A protein surface that mixes greasy side chains with charged and polar ones poses a double problem: a binder must shield the former from water while leaving the latter with hydrogen-bond partners. The site considered here, on ATP synthase subunit delta from Bacillales, is such a surface.

Target sequence: MSSGVAKRYARALFEVAKERGLIEQIESELKDIVAAVESNQELGKILTHNQISIESKEQLLKDLFGAHVAAETLNFLSVLIDNGREHELGEIATAYVAMANEARGVADAVVTTAKPLGEEEVNELAAQFGKKVNKTLRVQTVVDPAILGGVVVRIGDRLYDGSIKRKLEQFAHQ

Starting design, a 70-residue minibinder: MTRRERIYAMAREFRRLLPRLRSERLRATFERLLRSQERRVAAAPDEGLLEEEIIMEIMLAMLRNQIAAQ

Modelled complex:
């Protein structure tokens, strides 16, 4: 669960990105920075080290990323360090990506079936449920024979359970 | 050895290891880090070098990790 602080930082960056037409660029840059921090534990040690000044941490980030990211992204990293929130970077990036997806009219969906679906069937389900939620779906498929048949679609916190298992349970409960 | 001498020794080791990075892009990035650190060390008074020694130690560890991962 992302923190309310992480969402507020992400919202602030997203609004700047939106105003300047940089939503996609900054999304990509945040992903790259998070990947770099996660792949090299020593970078995390510098960023969180209490004997290293804010100025030195900011200069390190400029040296590492300054040639590869927008000024807006670099400034945002400096704001996190100024406020002692560098440990929130991963959650902030996750929240930003969710905001970018919302702006694109895209939602992630998990489609569960008893047997594997073909590509055409996945595309048809994506189109059908996309219309239901007024979004373009990015679909991940999962096979679970325990549902017996039919389809279960999860989009965010919405669940559309059309499995045969569910229908039998509902009939038995009557 | 003084703290300044230890930092310079680590900087020499860092520069010796740089060519082991196979990526020209990574070598350029790590060279920028080293030059920036060298400027800060040269500008800092002797009693202000604790931070710079810690940074140099971690920078050297970063470089070694990157080499090992390739």
């Amino acid at each position: 669960m992302s923190s309310g602080v992480a969402k507020r930082y992400a919202r602030a960056l997203f609004e700047v990105a939106k105003e300047r037409g940089l939503i996609e660029q900054i999304e990509s840059e945040l992903k790259d920075i998070v990947a770099a921090v996660e792949s090299n534990q020593e970078l995390g040690k510098i960023l969180t080290h209490n004997q290293i000044s804010i100025e030195s941490k900011e200069q390190l980030l400029k040296d590492l990323f300054g040639a590869h990211v927008a000024a807006e992204t670099l400034n945002f990293l400096s704001v996190l360090i100024d406020n002692g929130r560098e440990h929130e970077l991963g959650e902030i990036a996750t929240a930003y990506v969710a905001m970018a997806n919302e702006a694109r009219g895209v939602a992630d969906a998990v489609v569960t079936t008893a047997k594997p679906l073909g590509e055409e069937e996945v595309n048809e389900l994506a189109a059908q449920f996309g219309k239901k939620v007024n979004k373009t779906l990015r679909v991940q498929t999962v096979v679970d024979p325990a549902i017996l048949g039919g389809v279960v679609v999860r989009i965010g916190d919405r669940l559309y359970d059309g499995s045969i298992k569910r229908k039998l349970e509902q009939f038995a409960h009557q | 050895m003084t703290r300044r001498e230890r930092i310079y020794a680590m900087a020499r080791e860092f520069r010796r290891l740089l060519p082991r990075l196979r990526s020209e892009r990574l070598r350029a990035t790590f060279e920028r880090l080293l030059r920036s650190q060298e400027r800060r060390v040269a500008a800092a008074p002797d009693e202000g070098l604790l931070e710079e020694e810690i940074i140099m130690e971690i920078m050297l560890a970063m470089l070694r990790n990157q080499i090992a991962a390739q």

All structures and binding effects here are computed predictions, and none is measured. Each candidate makes one mutation in the baseline, the best binder so far.

## Candidate 1: Glu52Tyr

What does Glu52Tyr do in the binder's third helix?

Result: It is predicted to improve binding greatly and becomes the baseline. The starting design has no reliable placement on the target, whereas this one does. Tyr52 only grazes target Ser56, so direct contact does not explain the gain; removing a negative charge may contribute.

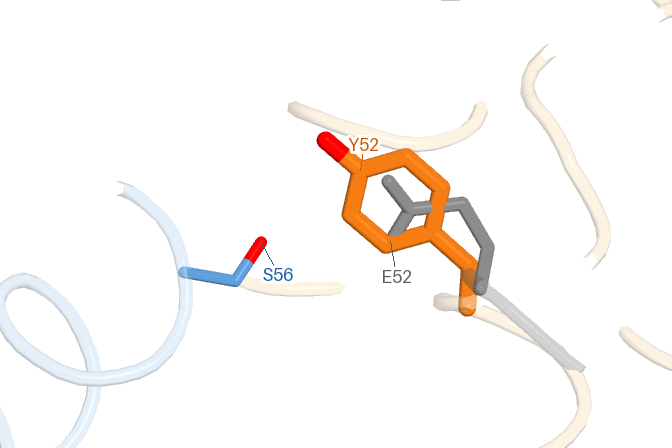
Glu52Tyr beside target Ser56, with the old side chain gray, the new one orange and target residues blue. Only one of the repeated predictions is pictured each time, with dashes for its possible hydrogen bonds; the text counts only contacts that most of the models share.

## Candidate 2: Met62Ile

How does a branched side chain, Met62Ile, fare in the third helix?

Result: The mutation is predicted to impair binding, so Met62 stays. Both side chains rest against target Asn40 and Glu42. Binder Ile58 and Ala61 gain packing, but binder Asn65 loses its hydrogen bond to target Glu42. Branching may shift how the helix sits.

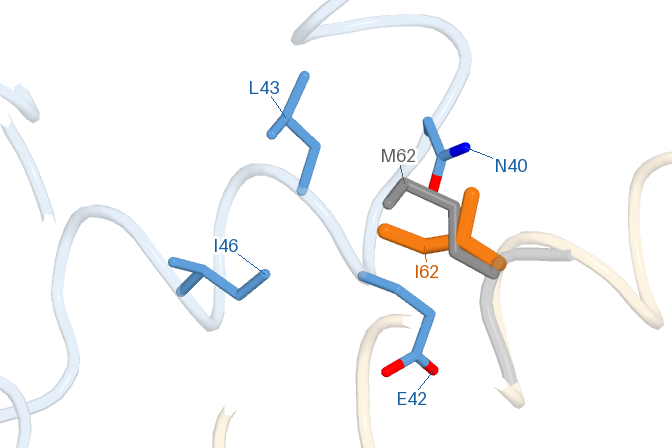
Met62Ile with target Asn40, Glu42, Leu43 and Ile46.

## Candidate 3: Met62Arg

What about a positive charge there, Met62Arg?

Result: It is predicted to destabilize the complex severely and is dropped. Methionine's packing on target Asn40 and Glu42 gives way to a binder with no dependable placement. Despite the nearby acid, this position seems to prefer a flexible, uncharged chain.

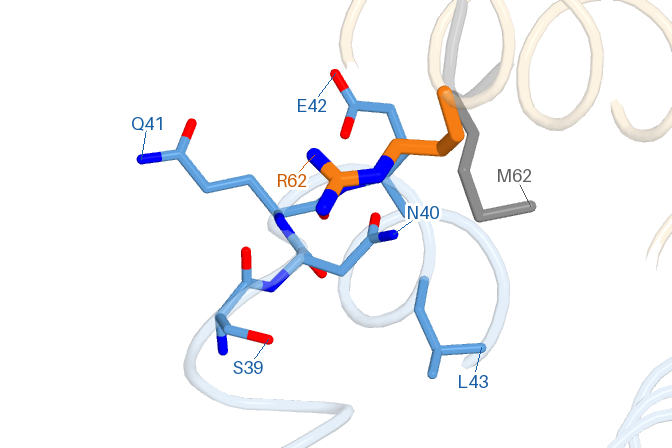
Met62Arg laid onto the baseline's pose, with target Asn40, Glu42 and Leu43.

## Candidate 4: Glu51Asp

What happens when Glu51Asp shortens an acid in the third helix?

Result: This is predicted to impair binding greatly, and Glu51 remains. Aspartate keeps the hydrogen bonds to target Ser53, its backbone and Ser56, and adds packing on those serines and target Ile52. However, binder Arg40 loses its bond to target Ser56. The shorter reach may disturb this shared network.

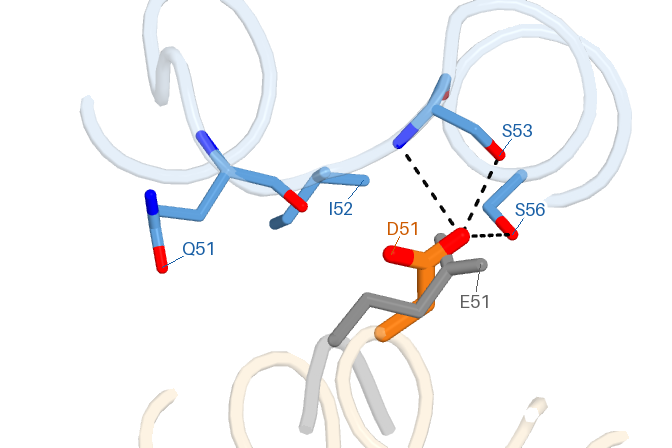
Glu51Asp with target Gln51, Ile52, Ser53 and Ser56.

## Candidate 5: Ile54Lys

How does the complex respond to Ile54Lys in the third helix?

Result: Lysine is predicted to destabilize the complex, leaving the baseline unchanged. Isoleucine lies against target His49, Gln51 and Ile52; lysine retains only His49. Binder Arg40 also trades its bond to target Ser56 for a salt bridge with target Asp63. The lost nonpolar packing probably outweighs any gains.

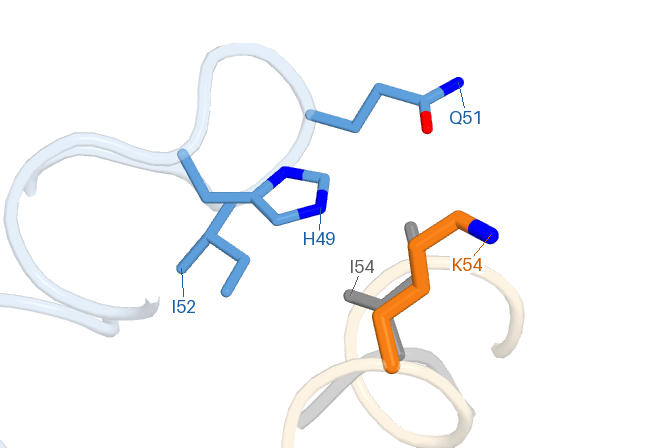
Ile54Lys with target His49, Gln51 and Ile52.

## Candidate 6: Arg40Val

What follows from Arg40Val in the binder's second helix?

Result: It is predicted to impair binding and is set aside. Arginine forms a salt bridge with target Glu55, hydrogen-bonds to target Ser56 and leans on target Gln59. Valine, presumably too short, makes no lasting contact, although binder Met62 gains packing on target Leu43.

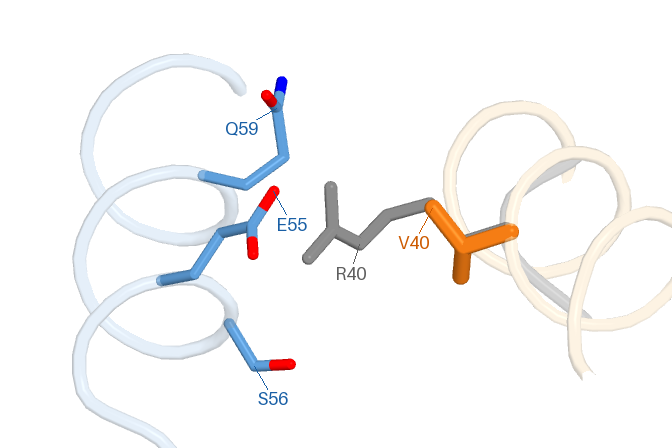
Arg40Val with target Glu55, Ser56 and Gln59.

## Candidate 7: Ala61Gly

What does Ala61Gly do by removing a methyl group from the third helix?

Result: Predicted binding is essentially unchanged, and the baseline keeps Ala61. Either residue merely brushes target Glu42, suggesting that the methyl adds little to the interface.

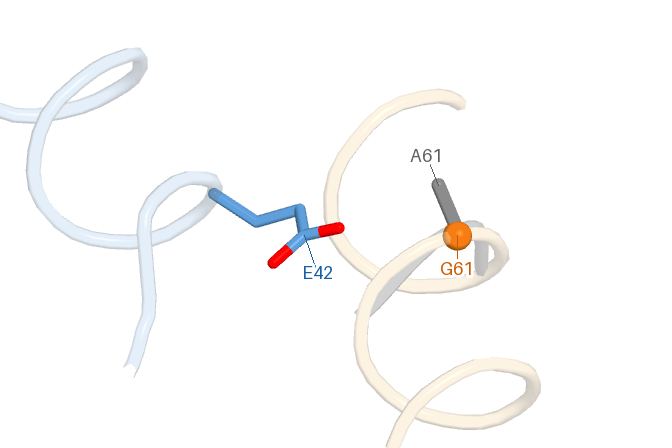
Ala61Gly with target Glu42.

## Candidate 8: Ile58Gly

And Ile58Gly, one helical turn earlier?

Result: This glycine is predicted to destabilize the complex greatly, so Ile58 stays. Isoleucine sits against target Glu42 and Ile46. Without it the binder lies differently, with Gly58 skimming target Leu148, Gly149 and Ile164. Lost packing and a more flexible helix could both contribute.

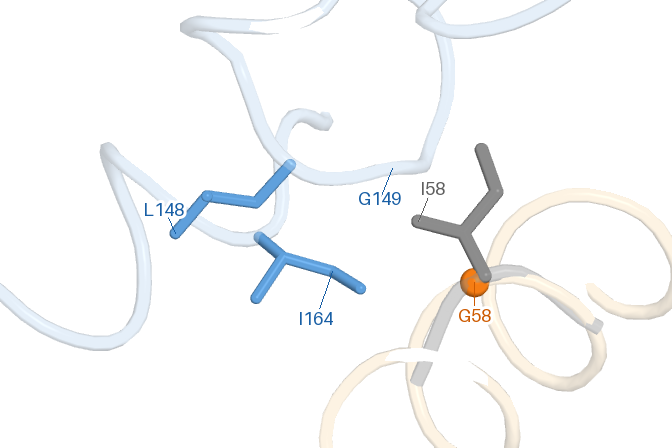
Ile58Gly with target Leu148, Gly149 and Ile164, the baseline laid onto the candidate's pose.

## Candidate 9: Ile54Glu

What effect does an acid, Ile54Glu, have in the third helix?

Result: It is predicted to impair binding severely and is discarded. The binder changes position, and contacts with target His49, Gln51 and Ile52 give way to a salt bridge with target Arg8. Since both charges fare worse than isoleucine, nonpolar packing is probably what this position supplies.

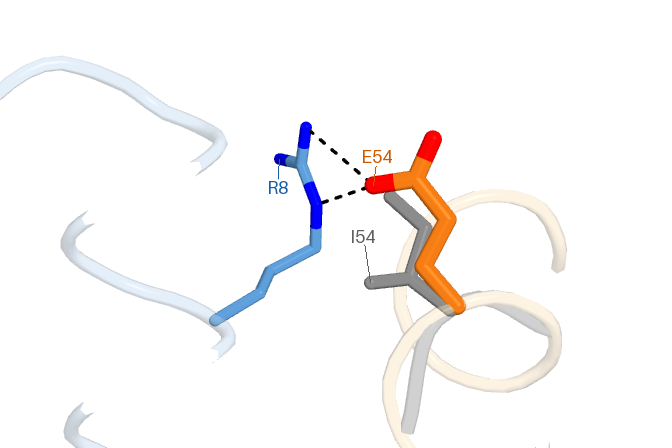
Ile54Glu with target Arg8, the baseline laid onto the candidate's pose.

## Candidate 10: Leu33Gln

How does a polar amide, Leu33Gln, fare in the second helix?

Result: Glutamine is predicted to destabilize the complex sharply and is not kept. Leucine meets target Leu60, Asp63 and Leu64, while glutamine holds only Leu64. An amide likely finds few hydrogen-bond partners beside these leucines.

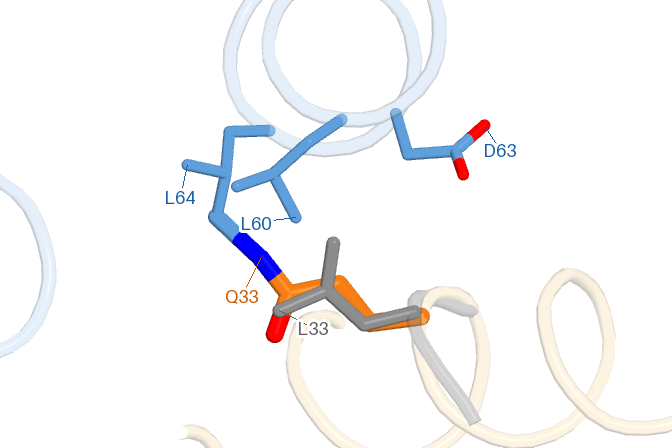
Leu33Gln with target Leu60, Asp63 and Leu64.

## Candidate 11: Ile55Gly

What happens when Ile55Gly removes a side chain from the third helix?

Result: The mutation is predicted to impair binding greatly, so Ile55 remains. Isoleucine nestles against target Ile52; with glycine, the binder's placement becomes uncertain. That hydrophobic contact may anchor the helix, which glycine may also loosen.

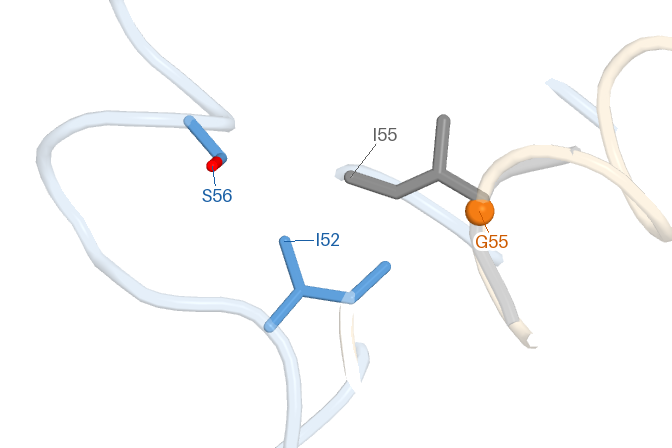
Ile55Gly laid onto the baseline's pose, with target Ile52 and Ser56.

## Candidate 12: Arg40Asn

What does a neutral polar residue, Arg40Asn, do in the second helix?

Result: Asparagine is predicted to impair binding, and Arg40 stays. Arginine's contacts with target Glu55, Ser56 and Gln59 disappear without a steady replacement. Taken with valine, this suggests a need for length, positive charge or both.

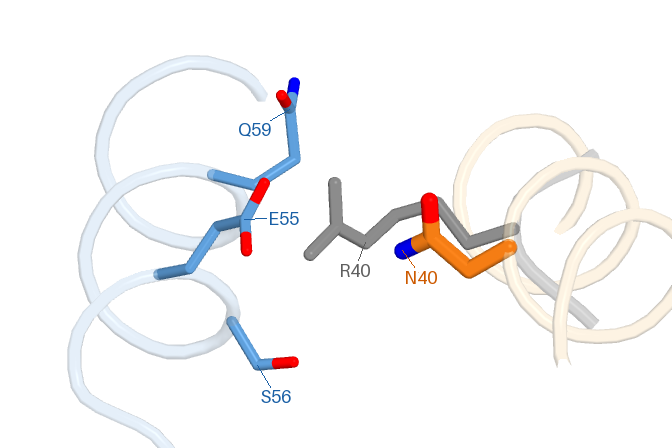
Arg40Asn with target Glu55, Ser56 and Gln59.

## Candidate 13: Leu33Val

How does the smaller side chain of Leu33Val affect the complex?

Result: It is predicted to stabilize the complex and joins Tyr52 in the baseline. Valine preserves leucine's contacts with target Leu60, Asp63 and Leu64. Meanwhile, binder Met59 gains packing on target Ile46 and Leu60, and binder Met62 on target Leu43. A smaller, still nonpolar residue in the second helix may let the third settle closer.

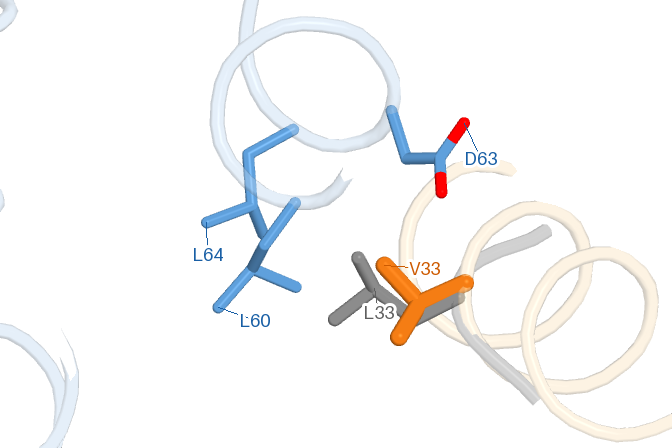
Leu33Val with target Leu60, Asp63 and Leu64.

## Candidate 14: Arg32Met

What comes of removing the neighboring charge with Arg32Met?

Result: The complex is predicted to be about as stable as before, and Arg32 is retained. Arginine hydrogen-bonds to the backbone of target Asp63, whereas methionine rests against that residue. One interaction may roughly offset the other.

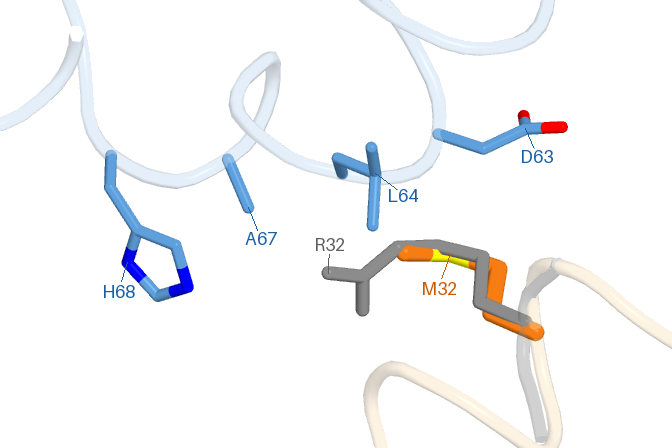
Arg32Met with target Asp63, Leu64, Ala67 and His68.

## Candidate 15: Asn65Leu

How does nonpolar Asn65Leu fare late in the third helix?

Result: Leucine is predicted to impair binding greatly and is not adopted. It touches target Glu42 but cannot make asparagine's hydrogen bond to it, and binder Gln66 loses its bond to target Asn40. Covering an acid without offering it a partner is probably costly.

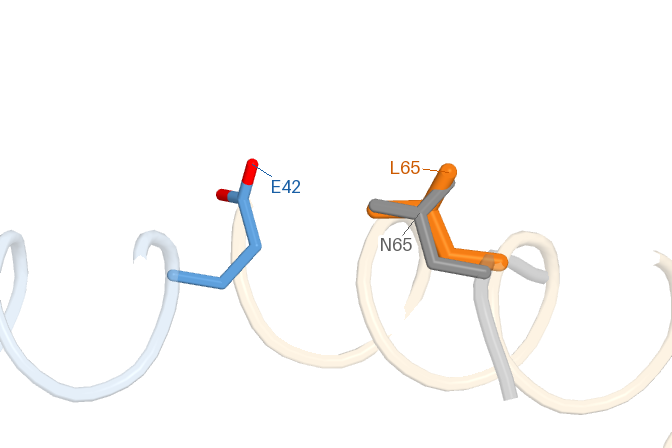
Asn65Leu with target Glu42.

## What the predictions favor

The best design is candidate 13, which carries Glu52Tyr and Leu33Val and is predicted to bind far better than the start.

Final sequence: MTRRERIYAMAREFRRLLPRLRSERLRATFERVLRSQERRVAAAPDEGLLEYEIIMEIMLAMLRNQIAAQ

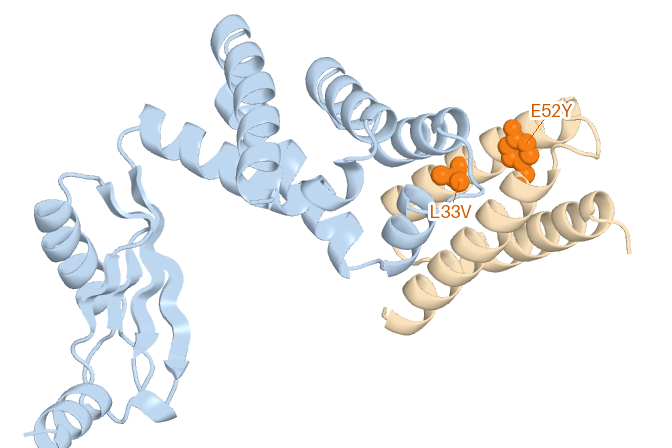
The final complex, with the target pale blue, the binder pale orange and binder Val33 and Tyr52 as orange spheres.

The predictions favor a nonpolar center. Binder Ile54 and Ile55 cover target Ile52, binder Ile58 and Met59 cover target Ile46, and flexible binder Met62 reaches target Leu43. At binder position 33, compact valine suits target Leu60 and Leu64 best of the residues tried.

Around that center, they favor polar side chains of suitable reach: binder Glu51 for target Ser53 and Ser56, binder Arg40 for target Ser56, and the amides of binder Asn65 and Gln66 for target Glu42 and Asn40. Tyrosine is strongly preferred to glutamate at binder position 52, though its contacts do not show why. Binder positions 32 and 61 tolerate the mutations tried.

The predictions argue against charge at binder positions 54 and 62, branching at 62, an amide at 33, glycine at 55 or 58, shorter side chains at 40 or 51, and a nonpolar replacement for the hydrogen-bond donor at 65.